Editing a minibinder against an initiation factor subunit 2 family protein

The target's very first residue, a methionine, lies in the binding site, at the start of a strand that pairs with the binder. The target is an initiation factor subunit 2 family protein from Strongyloidea, or possibly one domain of it.

Target sequence: MVYALETRPYNQGVRLTATELRHSNVPFKIITDSMAAWTMKTHEVDAVLVGADQVTLNGDTANKIGTYMLAVLANYHSIPFYPVVPITSINLSRQTGDDIPIEERPAKEMLCVNGKCFGKDGIFVGSEDTPVWNPAFDVTPAELITKIITDRGNFTPAELKENIH

Starting binder: SPERAARAAMLRRLRREFAEAVREGGSDAEDRLVDIAIEAIAMLMHPDIEDDEREEYLPLLSRVMQLMSPNRRIIVHESHR

Folding the sequences together gives this model.
């Protein structure tokens, strides 16, 4: 069974992933991002798969916020953790993830809930001027990564340097 | 495209491995199905995968997962891109 994160604040997992899986008769459930640890503790989880927007030469992985949390949780529970990346997204000019700029997104993404039940403007779940910190991405260090799955093979972070050149 | 060719080759390999796992059975059959599911999900997560490729990978994933125990789970967190 696929357990897809809801993916706050954008809810991409509920909006996009669930629709595709439902139409294709793939068995799945949505969980909130905060339910990931409890799922790993109470259920048999064979793997955690994440996307990757960028992978550095040492294997550090930038992806949607929540990816680093999943890596830490997977490591604690001895569950394999696999970033999925096209080979062309491996950044040969960056040695580590320390150099990756992290975009901060508008507070409205966190504070406003949209959907049919809330009309076309949505509903703020607090004051519009509530101060937030909304990084769009995080960086997972290579030591938490089991293998990087690419379109040309699956590599440990150590193997990545040897097989890209 | 080399990437599309690699994904097409992967699909052929996964279909063969699925047929073998079903035909042979045995105590490792479910682990083989889980591995096929992991790789199929990974291919579906690639940002450059095209709609006609999805139409071939999704039915494979559905058939594989319908034969797996519902107690075997894969957590997915996609890129928003």
């Amino acid at each position: 069974m696929v357990y897809a994160l809801e993916t706050r604040p954008y809810n991409q997992g509920v909006r996009l992933t669930a629709t595709e899986l439902r139409h294709s008769n793939v068995p799945f459930k949505i969980i909130t991002d905060s339910m990931a640890a409890w799922t790993m503790k109470t259920h048999e989880v064979d793997a955690v798969l994440v996307g990757a927007d960028q992978v550095t030469l040492n294997g550090d992985t930038a992806n949607k916020i929540g990816t680093y949390m999943l890596a830490v949780l997977a490591n604690y529970h001895s569950i394999p953790f696999y970033p999925v990346v096209p080979i062309t997204s491996i950044n040969l000019s960056r040695q580590t993830g320390d150099d990756i700029p992290i975009e901060e997104r508008p507070a409205k993404e966190m504070l406003c809930v949209n959907g049919k039940c809330f009309g076309k403007d949505g509903i703020f779940v607090g004051s519009e001027d509530t101060p937030v910190w909304n990084p769009a991405f995080d960086v997972t260090p290579a030591e938490l990564i089991t293998k990087i799955i690419t379109d040309r093979g699956n590599f440990t972070p150590a193997e990545l340097k040897e097989n890209i050149h | 495209s080399p990437e599309r060719a690699a994904r097409a080759a992967m699909l052929r390999r996964l279909r063969r491995e699925f047929a073998e796992a079903v035909r042979e059975g045995g105590s490792d059959a479910e682990d083989r199905l889980v591995d096929i599911a992991i790789e199929a999900i990974a291919m579906l997560m690639h940002p450059d995968i095209e709609d006609d490729e999805r139409e071939e990978y999704l039915p494979l994933l559905s058939r594989v997962m319908q034969l797996m125990s519902p107690n075997r789970r894969i957590i997915v967190h996609e890129s928003h891109r």

The 81-residue binder has three helices and a strand near its end, which pairs with the target's backbone along M1 to L5 and D46 to G51. Every structure and outcome here is a computed prediction, with no experiment behind it. Each trial edits the incumbent, the best design so far, and is compared with it. Edited positions always belong to the binder, and the residues they contact belong to the target.

Q: What happens with S62G/I75T, in the third helix and the strand?

A: Predicted affinity is far lower. Glycine gives up the serine's hydrogen bonds to the backbone of target S24 and N25. Threonine keeps the strand pairing and touches V48, but loses M40 and V45, as might be expected of a smaller, polar side chain among hydrophobic neighbours. Either loss could matter, and the starting design stays.

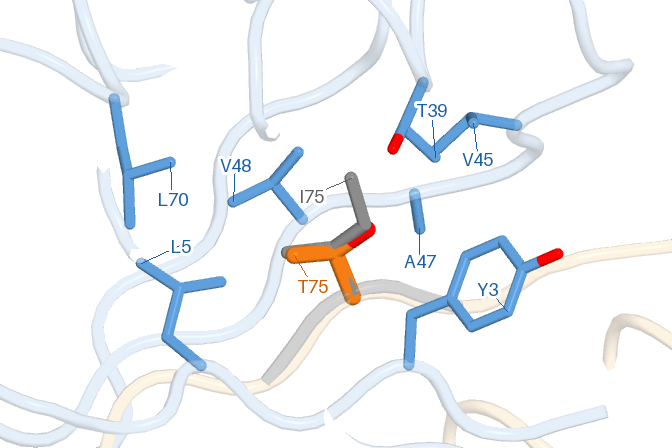
I75T near target V45, A47 and V48, with the old side chain gray, the new one orange and target residues blue. In every panel, a dashed line is a polar contact in that particular model; only those that persist from model to model count as bonds in the text.

Q: How does R72I/R81E, in the loops flanking the strand, fare?

A: The modelled interface deteriorates sharply. Binder R72 forms salt bridges with the acidic E44 and D46, which isoleucine cannot replace. At the tail, glutamate loses the arginine's contact with F137 and finds no lasting partner. Neither edit is kept.

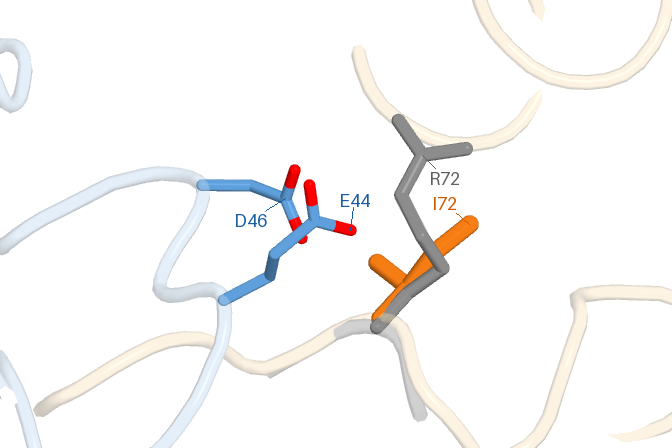
R72I beside target E44 and D46.

Q: What about M45I/I75M, in the second helix and the strand?

A: Predicted affinity increases, and this becomes the incumbent. Isoleucine at 45 meets the same L49, V50 and V84 as before. Methionine at 75 retains M40 and V48, leaves V45, and reaches L5, A36 and T39. Its long, flexible side chain plausibly fills this largely hydrophobic pocket better, though the two edits share the credit.

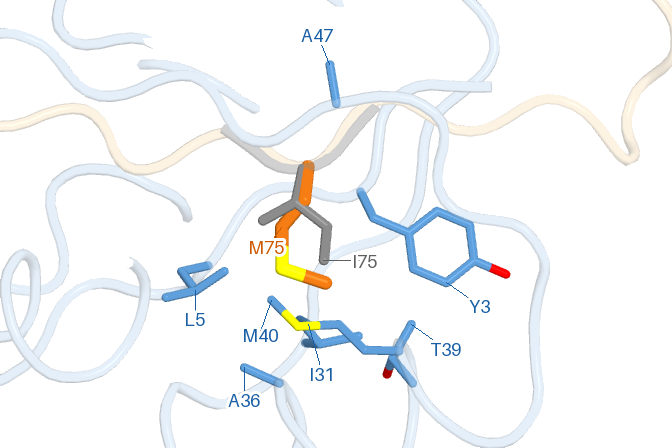
I75M with target L5, A36, T39 and M40.

Q: What does Q66E/S79N, in the third helix and the tail, do?

A: Predicted affinity is about the same, so the incumbent stays. Binder Q66 only grazes N25, leaving little to lose. Asparagine at 79 trades hydrogen bonds with G51 and N63 for bonds with Q12 and D53, apparently an even exchange in polar surroundings.

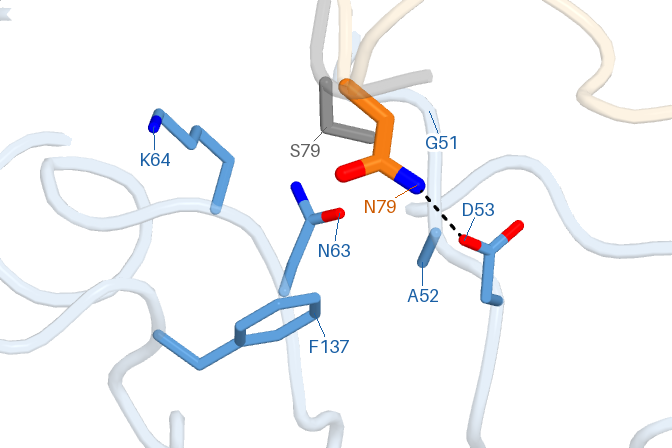
S79N among target G51, D53, N63 and K64.

Q: And M10H/R81H, in the first helix and at the last residue?

A: The modelled interface holds level, and the edits are set aside. Binder M10 merely brushes T150 and D151. In this incumbent, R81 lies against L16 and forms a salt bridge with E20, while histidine only skims L16. That bridge seems dispensable.

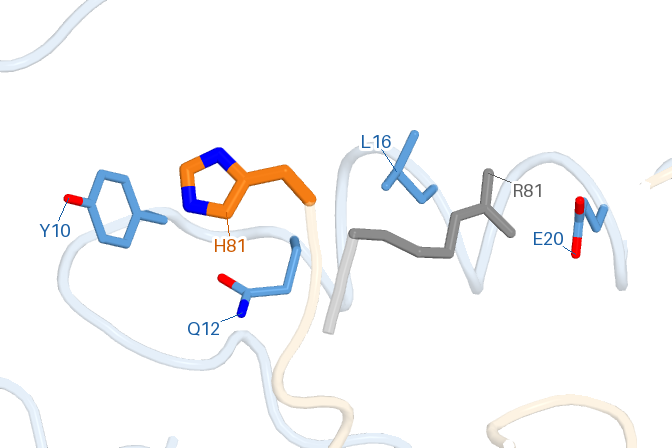
R81H near target L16 and E20.

Q: Where does M65F/M75I, in the third helix and the strand, lead?

A: Predicted affinity hardly moves, and the incumbent remains. Phenylalanine adds V26 to the methionine's contacts with M1, V2 and P27. Isoleucine at 75 withdraws from L5, A36 and T39. A gain may offset a loss, or isoleucine may simply serve nearly as well as methionine.

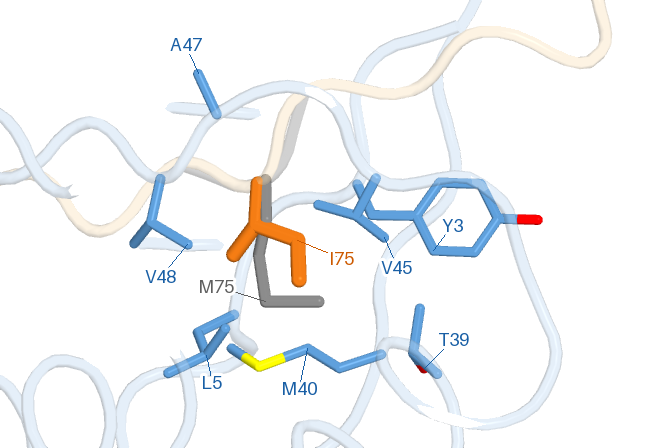
M75I with target L5, T39, M40, V45 and V48.

Q: How does M68S/R72I, in the loop before the strand, turn out?

A: The pair is expected to hurt and is dropped. Position 68 has no consistent target contact with either side chain, whereas I72 again forfeits the salt bridges to E44 and D46. Two setbacks with different partner edits suggest that this acidic patch favors a positive charge.

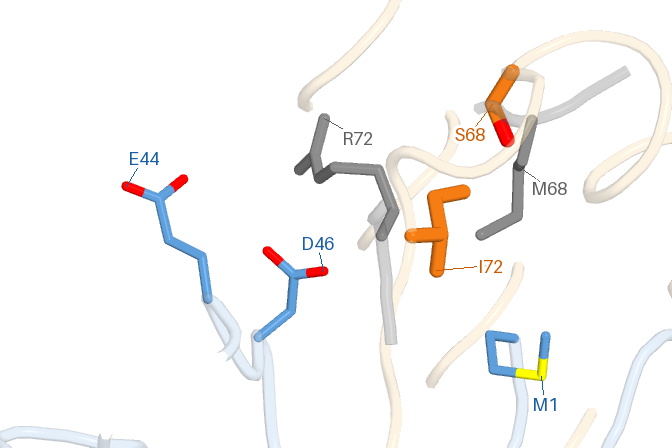
R72I and M68S, with target M1, E44 and D46.

Q: What comes of I41A/R73I, in the second helix and the strand?

A: The modelled interface improves, and both edits are carried forward. Alanine at 41 nearly loses touch with L49. Isoleucine at 73 gives up the arginine's side-chain bond to the E44 backbone but still rests against Y3, H43 and V45, and its own backbone now pairs with E44. Branched residues like isoleucine suit strands, which may contribute, but neither edit is tested alone.

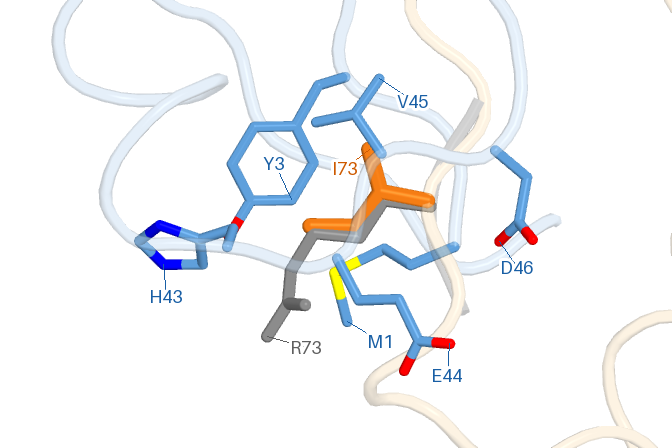
R73I beside target Y3, H43, E44 and V45.

Q: What is the effect of A42Y/M75V, again in the second helix and the strand?

A: Predicted affinity decreases, leaving the incumbent in place. Tyrosine adds L49 to the alanine's contacts with V84 and I149. Valine keeps V45 and V48 but no longer reaches L5, A36, T39 or M40. An underfilled pocket is a likely cause, although the bulky tyrosine could also be responsible.

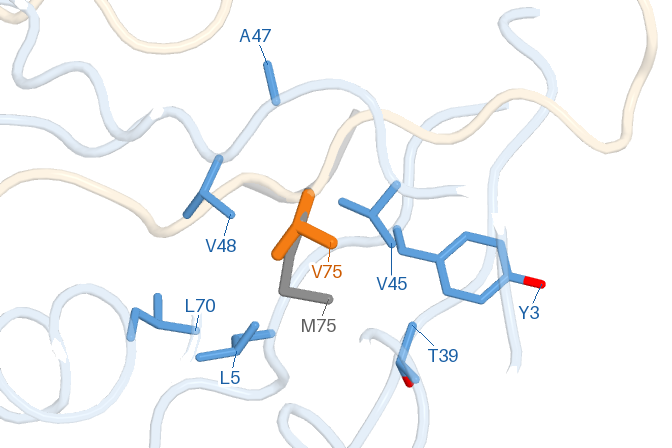
M75V near target L5, T39, V45 and V48.

Q: How does R54F/S79D, in the third helix and the tail, compare?

A: Predicted affinity is essentially unchanged, and neither edit is adopted. Phenylalanine replaces a salt bridge to E20 with simple contact. Aspartate loses the serine's hydrogen bonds and sits near the like-charged D53, though it still touches the basic K64. The contacts do not explain why this costs so little.

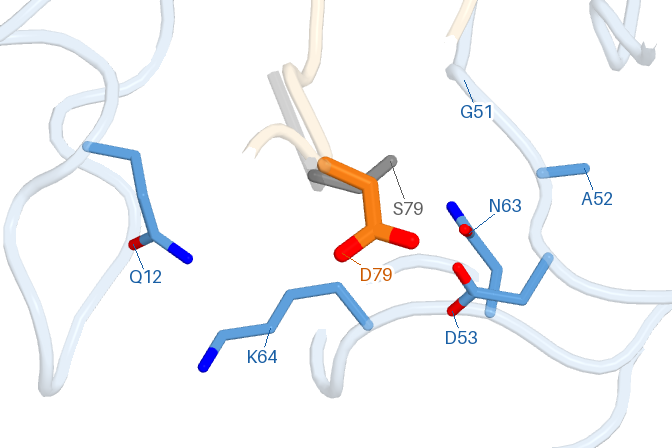
S79D near target D53, N63 and K64.

Q: What follows from M75E/S79D, in the strand and the tail?

A: Predicted affinity is lower, so the incumbent stands. Glutamate loses L5, A36 and T39 and places a charge among M40, V45 and V48. Aspartate at 79 again lies close to D53. Since S79D was tolerated alongside R54F, the charge in the hydrophobic pocket is the likelier cause.

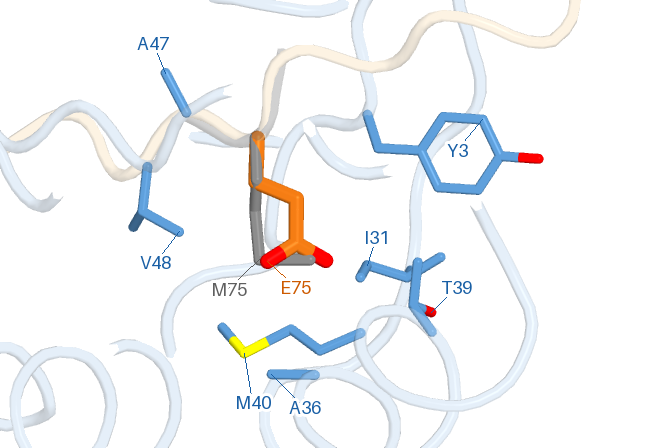
M75E with target A36, T39, M40 and V48.

Q: What happens with M65D/I73Y, in the third helix and the strand?

A: The modelled interface deteriorates, and the pair is discarded. Aspartate hydrogen-bonds to the M1 backbone and still touches P27, but loses the methionine's packing against M1 and V2. Tyrosine keeps Y3, H43 and V45 and extends to M1 and E44, while a backbone bond to D46 disappears. A charge on a nonpolar patch may be the trouble, but the tyrosine cannot be ruled out.

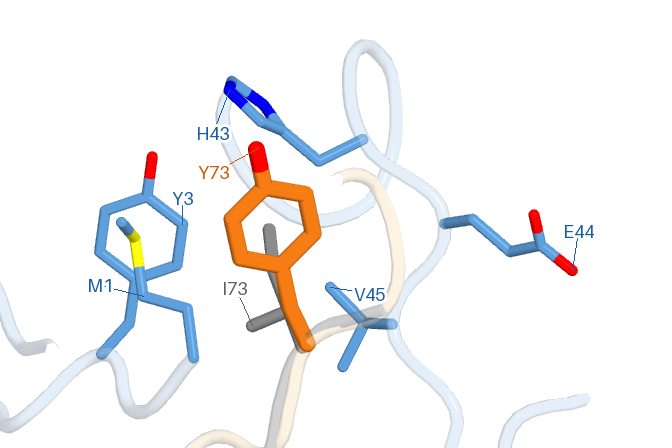
I73Y among target M1, Y3, H43, E44 and V45.

Q: What about D48H/N71Y, in the loops at either end of the third helix?

A: These edits are expected to make little difference and are not retained. Histidine leans on P86 as aspartate does, and position 71 only grazes E44 either way. Both positions appear tolerant.

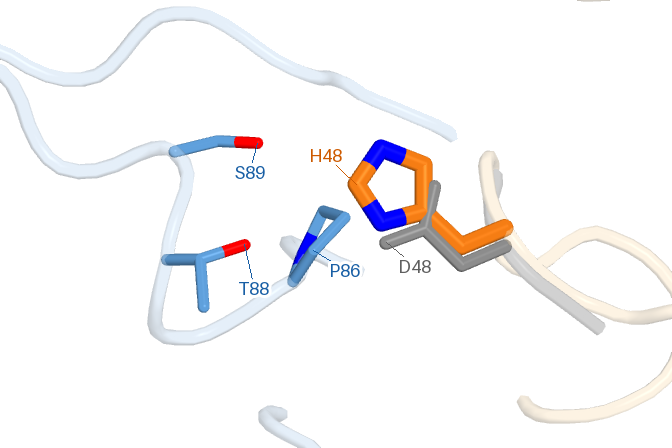
D48H beside target P86.

Q: How does R7D/H80E, in the first helix and the tail, do?

A: The combination is expected to hurt, and the incumbent holds. Reversing the charge at 7 removes a salt bridge to D151, and nearby binder E3 loses its bridge to R152. Glutamate at 80 leaves the histidine's place against G51, A52 and D53. Each new acid replaces a residue that met a target aspartate, so repulsion may play a part.

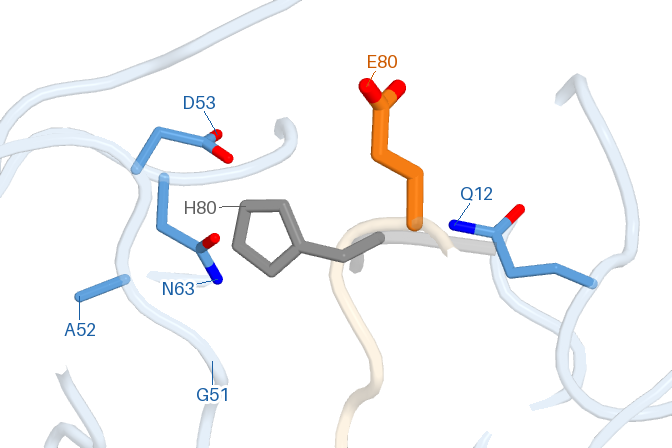
H80E near target Q12, G51, A52 and D53.

Q: What does I38V/H80V, in the second helix and the tail, bring?

A: Predicted affinity stays about level, with no change of incumbent. Valine at 38 preserves the contacts with A47 and Y82. Valine at 80 leaves G51, A52 and D53, just as glutamate did. This suggests that the previous setback came from R7D or the added negative charge, more than from losing the histidine's contacts.

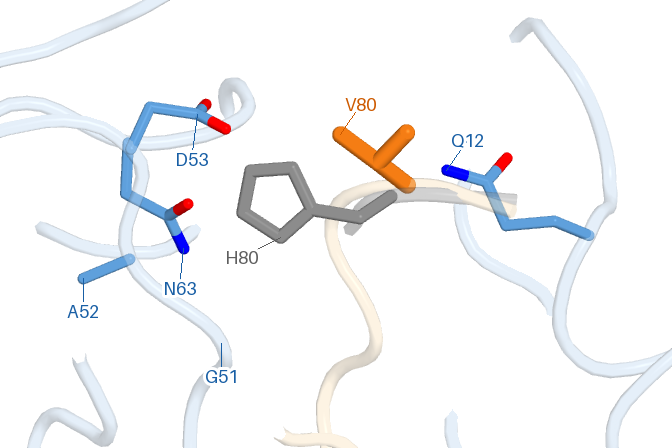
H80V near target Q12, G51, A52 and D53.

The best design overall comes from the eighth trial and carries I41A/M45I/R73I/I75M. Its predicted affinity is higher than the starting binder's, and its interface is modelled with confidence.

Final binder: SPERAARAAMLRRLRREFAEAVREGGSDAEDRLVDIAIEAAAMLIHPDIEDDEREEYLPLLSRVMQLMSPNRIIMVHESHR

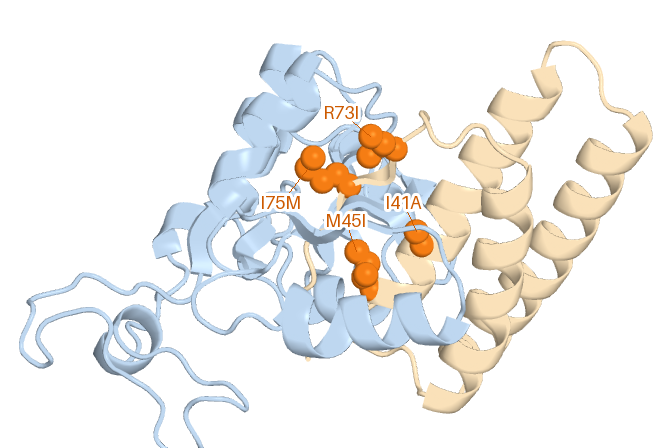
The final complex, with the target pale blue, the binder pale orange and side chains that differ from the start as orange spheres.

The predictions favor a binder whose residues 72 to 77 pair with the target's backbone on both sides. Position 75 does well with a sizeable hydrophobic side chain, methionine or possibly isoleucine, in the pocket around target M40 and V48. Arginine is favored at 72, facing target E44 and D46, and isoleucine suits 73, against target Y3 and V45.

The helices add nonpolar support, with binder I38, A42 and I45 covering target A47, L49, Y82 and V84, and methionine or phenylalanine at 65 covering target M1, V2 and P27. Binder S62 and R7 look worth keeping for their polar contacts, while positions 79 to 81 accept several substitutions. With the caution that every edit came paired with another, the predictions argue against small or charged side chains at 75, loss of the positive charge at 72, and acids at 7 or 65.